Designing a minibinder against cyclic pyranopterin monophosphate synthase

The target is bacterial cyclic pyranopterin monophosphate synthase, an enzyme of molybdenum cofactor biosynthesis. The site combines a helical face, where hydrophobic residues lie among charged ones, with neighboring loops and a strand. Every structure and outcome here is computed, and none comes from measurement.

Target sequence: MTEEFSHLDADGRARMVDVSGKEPTVRIARVRAEVQLNAGTMRLLVQKALPKGEVLGTARIAGVLAAKRTFELIPLCHPLPLDFADVSFTVDEAACVVHVEAEARTSARTGVEMEALIAAQVAAATIYDMCKAVQKDIRITNCRLVYKSGGKSGLFEAD

Starting binder, 84 residues: MHKHFFEHAIRAFEENIESALDEGNLGYVAMLLGMLAKEAKYWYEKSEKDPKYGEKYYEDAKYLEKEYKKILKYAKKRIKEMKQ

In silico complex, binder last:
């Protein structure tokens, strides 16, 4: 049994590889966005009185599924072995804002910022779609990366 | 080691369908089941067209279809119990 588990070439020479630059690492990204509603639409959202069913539950599912399809939507993105995606919401009734947060995780050599971003945007777009019958001027705003870990650039955090 | 990505998505479907069933919102149940069926169909179609990743997409589609059938059977049972 070879103790190193490194590869030997045909000449029997061991090649020690720099594992810090060659191993897949756990990559996590979180993106936040906001959906701006008017008071009437917000009231209907909170009361679950919108005609197309449960808005936030549908938006969560739509965002999660969209994360997996990011490579088909963003031309320079490649397929990733995506391990996890989810979308959560915070409803600020007083400000009439739905805060959207998407998280994506992979074990890969490439980050998952775009997957988290697509998840957040599709979730926000789903809220828009399900509320548009009662409000035509809904705005999706402030989509930004708020957390990134893994890879050589290290930890990033923002509000 | 790593959970299957669609395992998490299926949990999200299950949570929303269970809540919709508890509220008697059968139209929403049907919509969610339709979304899941469409997702399985999409990955079957994608698997046929992708020479590099087709096998992986086919396994994804098979998993989604299997879970769709389980959830559909459960939902039908719950709906039948509501009518009794």

Each candidate adds mutations to the working design, the best binder so far, and is compared with it.

1. Binder A9, in helix 1, grazes target V64 and L65, while binder Y53, in a loop, rests on target P79. How is binding affected by A9→E and Y53→F? Prediction: Very negatively. E9 meets target V64 and forms a salt bridge with K68, and F53 covers target P79 and P81. Burying a charge beside hydrophobic residues may cost more than the bridge returns, though the loop mutation could contribute. Neither is kept.

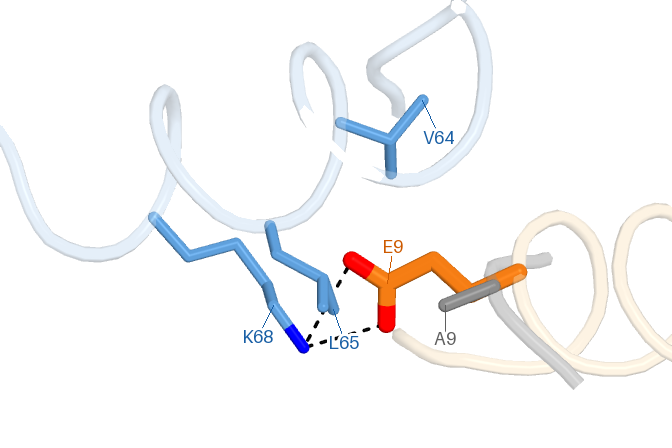
A9→E beside target V64, L65 and K68, with the old side chain gray, the new one orange and target residues blue. Throughout, dashed lines are the polar contacts of just the one model drawn; the description keeps to bonds found in a majority of the models.

2. Binder F13, in helix 1, lies against target I61 and L65. Binder Y28, in helix 2, hydrogen-bonds to target T58 and the E54 backbone. How would binding shift with F13→L and Y28→K? Prediction: It would likely weaken sharply. L13 reaches only target I61, and K28 retains only the bond to target E54. The two rings probably cover this surface better than their replacements, and both stay.

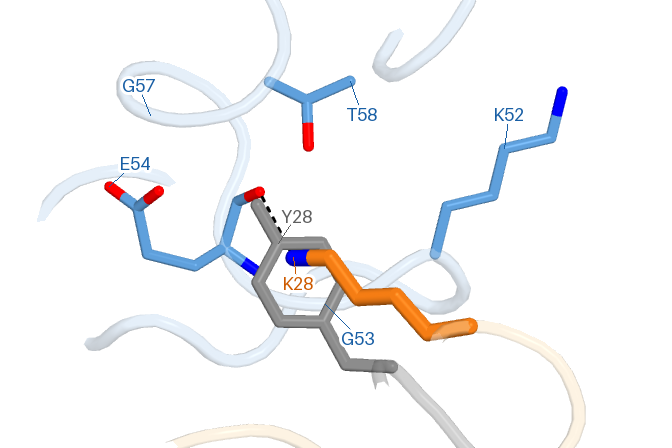
Y28→K near target G53, E54 and T58.

3. In binder helix 2, E39 touches target L65 and pairs with R69, while binder Y42 leans on target R69 and hydrogen-bonds to E72. What is the likely effect of E39→D and Y42→R? Prediction: Likely a large loss in binding. The binder can no longer be placed reliably, so contacts cannot explain the result. Shortening an acid and adding positive charge near target R69 are plausible causes. The pair is dropped.

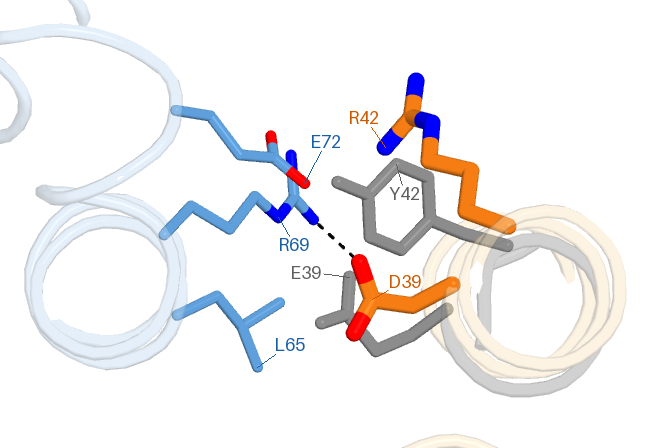
E39→D and Y42→R with target L65, R69 and E72.

4. Binder M35, in helix 2, brushes target I61, and binder Y57, in helix 3, skims target F71 and P79. Will M35→F and Y57→R let the binder engage more strongly? Prediction: No, much less strongly. F35 settles against target I61 and L65, but R57 sits near the positive target K68. Repulsion may outweigh the added packing, or the ring may fit poorly. The working design stands.

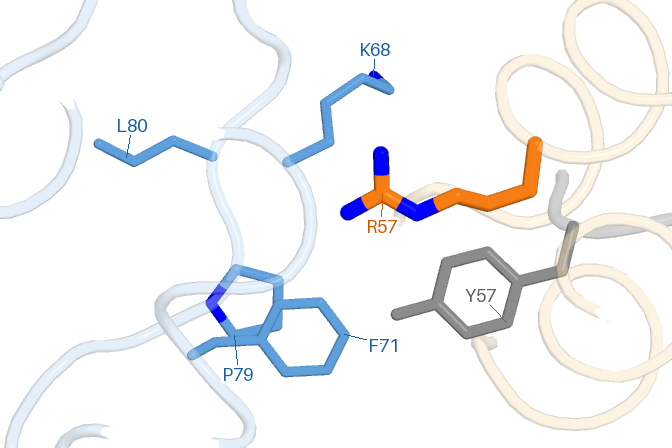
Y57→R near target K68, F71 and P79.

5. Binder M35 lies at the edge of target I61, and binder Y53 contacts target P79. What is the expected effect of M35→R and Y53→D? Prediction: Diminished binding. R35 approaches the like charge of target R69, and D53 scarcely reaches target P79. Both place charge by nonpolar surface, which probably suits it poorly. Neither carries forward.

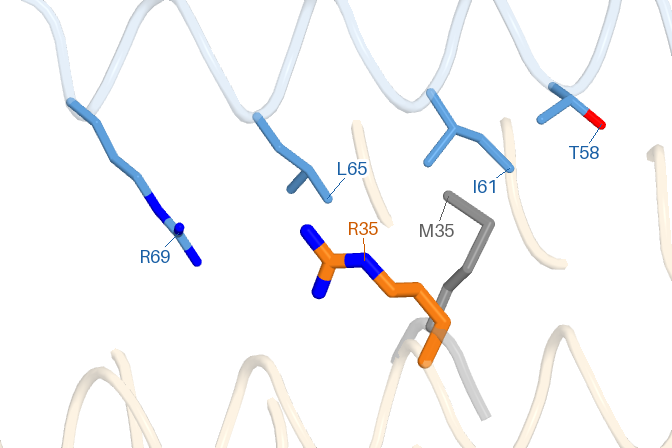
M35→R among target I61, L65 and R69.

6. Binder H4, in helix 1, has no lasting target contact, whereas binder Y42 touches target R69 and hydrogen-bonds to E72. How is binding affected by H4→E and Y42→F? Prediction: Positively. E4 just reaches target D83, F42 stays against target R69, and binder W43 gains contact with target F71. The tyrosine's hydrogen bond appears dispensable, although neither mutation can be credited alone. Both enter the working design.

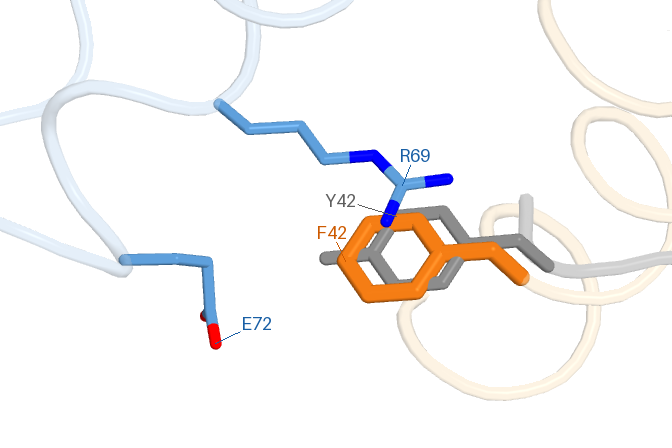
Y42→F beside target R69 and E72.

7. Binder F42 rests on target R69, and binder D60, in helix 3, grazes target K68. How would binding shift with F42→K and D60→W? Prediction: It would likely weaken greatly. K42 puts positive charge against target R69, W60 presses on target K68, and binder W43 and K46 both lose their packing with target F71. Repulsion and added bulk may together displace helix 2. Both mutations are discarded.

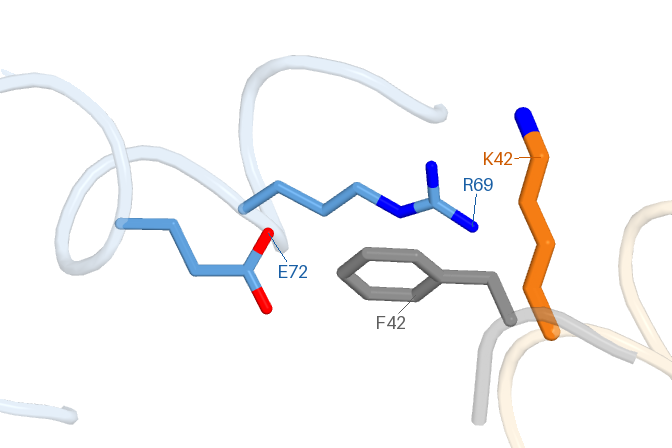
F42→K beside target R69 and E72.

8. Binder M35 now sits against target I61, while binder K46, also in helix 2, lies on target F71 and forms a salt bridge with E72. What is the likely effect of M35→H and K46→N? Prediction: Likely a large loss in binding. H35 holds no steady contact, N46 hardly reaches either former partner, and binder Y28 loses its hold on target E54. These polar replacements probably give up useful packing and charge pairing. Neither is adopted.

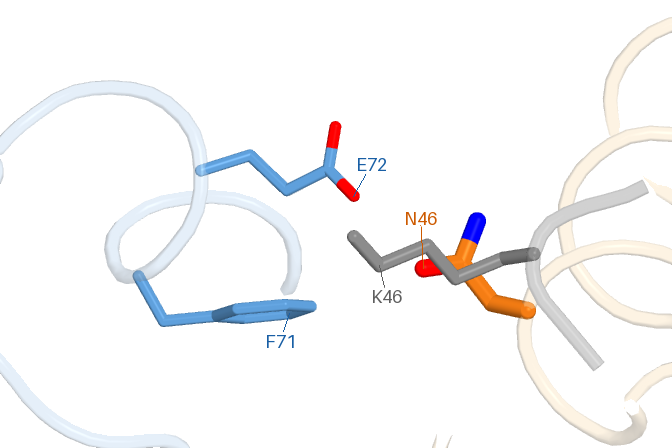
K46→N near target F71 and E72.

9. Binder F6, in helix 1, leans on target K68, and binder K46 spans target F71 and E72. Will F6→Q and K46→N let the binder engage more strongly? Prediction: No, less strongly. Q6 only brushes target K68, and N46 only target F71. New contacts elsewhere, including a salt bridge from binder D60 to target K68, apparently fail to compensate. The working design is unchanged.

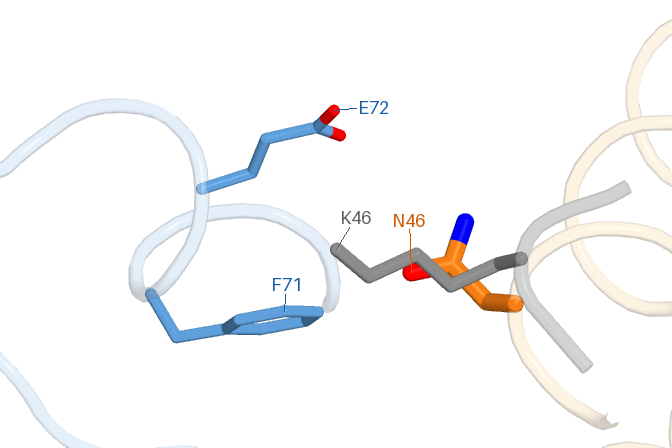
K46→N with target F71 and E72.

10. Binder A12, in helix 1, lightly touches target R60 and I61, and binder M35 contacts target I61. What is the expected effect of A12→V and M35→I? Prediction: Enhanced binding. V12 packs against target R60, while I35 skims target I61 and L65. Valine may fill space along the arginine's nonpolar stem while isoleucine keeps position 35 hydrophobic, but their shares cannot be separated. Both carry forward.

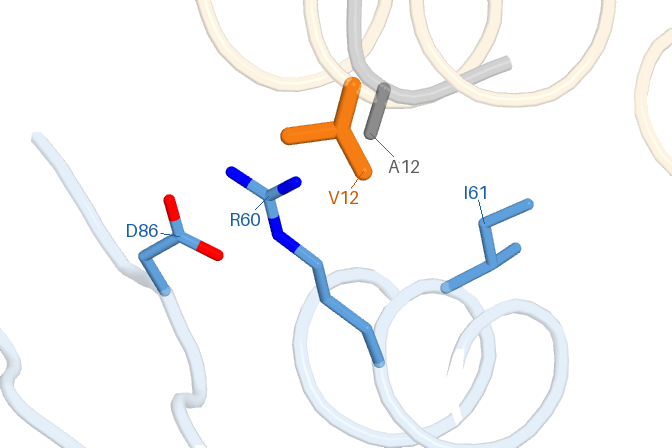
A12→V near target R60, I61 and D86.

11. Binder H2, in the N-terminal loop, hydrogen-bonds to target K68 and touches P81. Binder H8, in helix 1, lies on target F84 and hydrogen-bonds to D86. How is binding affected by H2→D and H8→N? Prediction: It isn't, really. D2 forms a salt bridge with target K68 and bonds to the L82 backbone, while N8 trades target D86 for the A85 backbone. Gains and losses may cancel, and the pair is set aside.

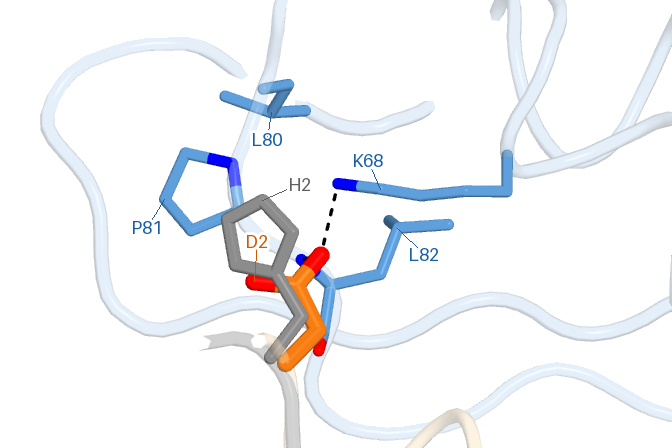
H2→D near target K68, P81 and L82.

12. Binder H2 still contacts target K68 and P81, and binder V12 meets target R60. How would binding shift with H2→D and V12→L? Prediction: It would probably strengthen. D2 again engages target K68 and L82, and L12 spans target R60 and V64, although binder E15 loses its salt bridge to target R60. Leucine's longer reach is a plausible contributor, but H2→D is never tested alone. Both join the working design.

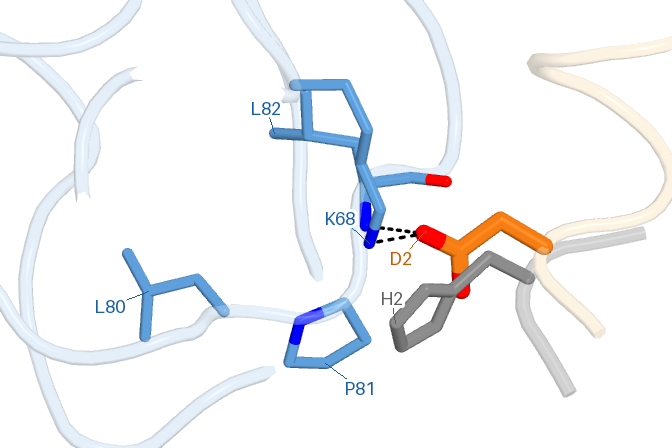
H2→D with target K68, L80, P81 and L82.

13. Binder F13 covers target I61 and L65, while binder Y28 lies over target G53 and E54, hydrogen-bonding to the E54 backbone and T58. What is the likely effect of F13→Y and Y28→H? Prediction: Likely a large loss in binding. Y13 keeps both partners, but H28 touches only target G53. The lost hydrogen bonds are a likely cause, though burying the new hydroxyl at position 13 could also hurt. Neither is kept.

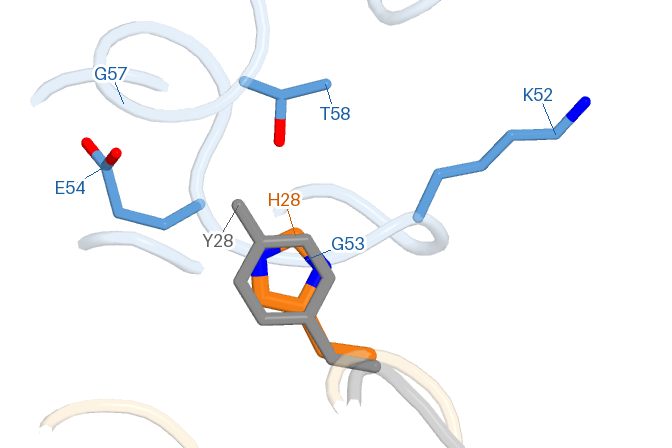
Y28→H near target G53, E54 and T58.

14. Binder F13 contacts target I61 and L65, and binder K46 contacts target F71 and E72. Will F13→L and K46→D let the binder engage more strongly? Prediction: No, less strongly. L13 loses target L65, D46 faces the negative target E72, and binder L12 slips off target V64. Thinner packing and a salt bridge turned to repulsion probably both count. The working design stays.

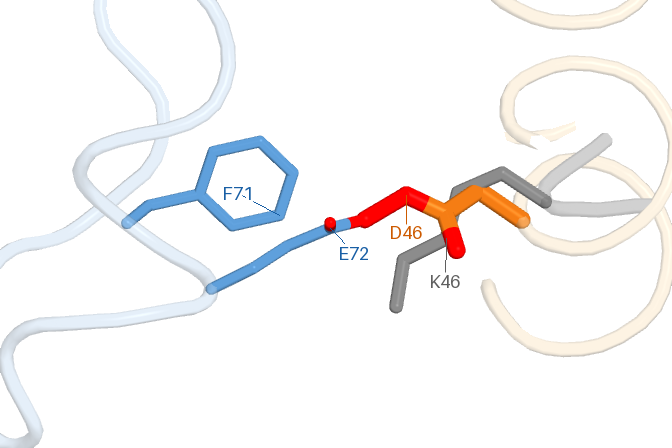
K46→D beside target F71 and E72.

15. In binder helix 1, E15 now only grazes target R60, and binder N16 rests on target G57 and I61. What is the expected effect of E15→K and N16→E? Prediction: No real effect. K15 makes no lasting contact, and E16 keeps the asparagine's partners, suggesting that these positions tolerate some change in charge. The pair is not adopted.

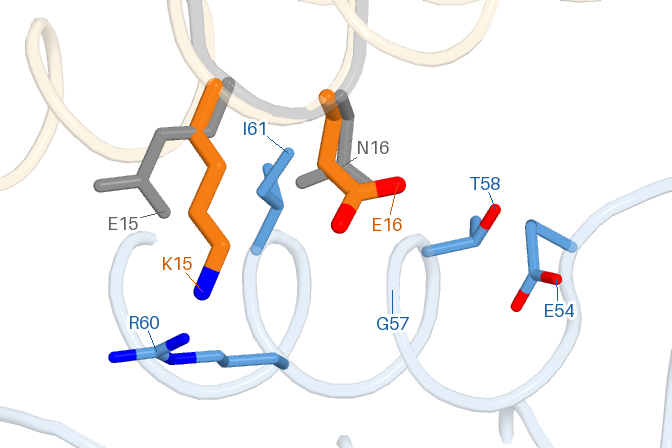
E15→K and N16→E near target G57, R60 and I61.

The best design is candidate 12, predicted to bind far better than the start, from which it differs by H2→D, H4→E, A12→L, M35→I and Y42→F.

Final sequence: MDKEFFEHAIRLFEENIESALDEGNLGYVAMLLGILAKEAKFWYEKSEKDPKYGEKYYEDAKYLEKEYKKILKYAKKRIKEMKQ

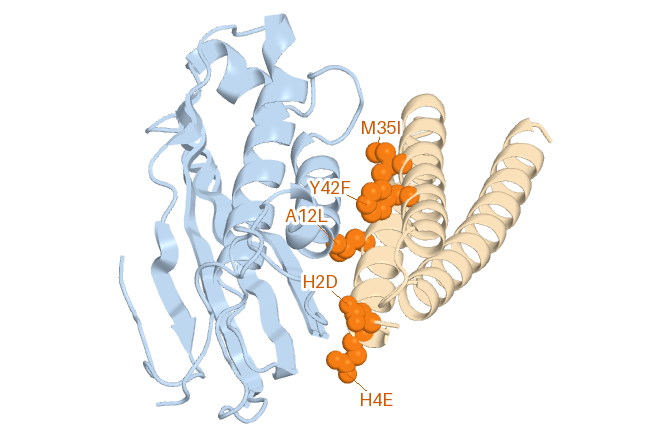
The final complex, with the target pale blue, the binder pale orange and side chains that differ from the start as orange spheres.

The predictions favor a hydrophobic center, with binder L12 and F13 covering target I61, V64, L65 and the stem of R60, and an aliphatic residue at binder position 35. Binder F6, F42 and W43 lay aromatic rings along target K68, R69 and F71. Binder F5 links the target's helix and strand, though neither it nor W43 is varied.

Around that center, they favor a binder tyrosine at 28 for target E54 and T58, an acid at 2 for target K68, glutamate at 39 for target R69 and lysine at 46 for target E72. They disfavor new positive charge facing target K68 or R69, negative charge facing target E72, charge at binder position 9, and smaller side chains at binder positions 13, 28 and 46. Because all mutations come in pairs, each single-position preference remains an inference.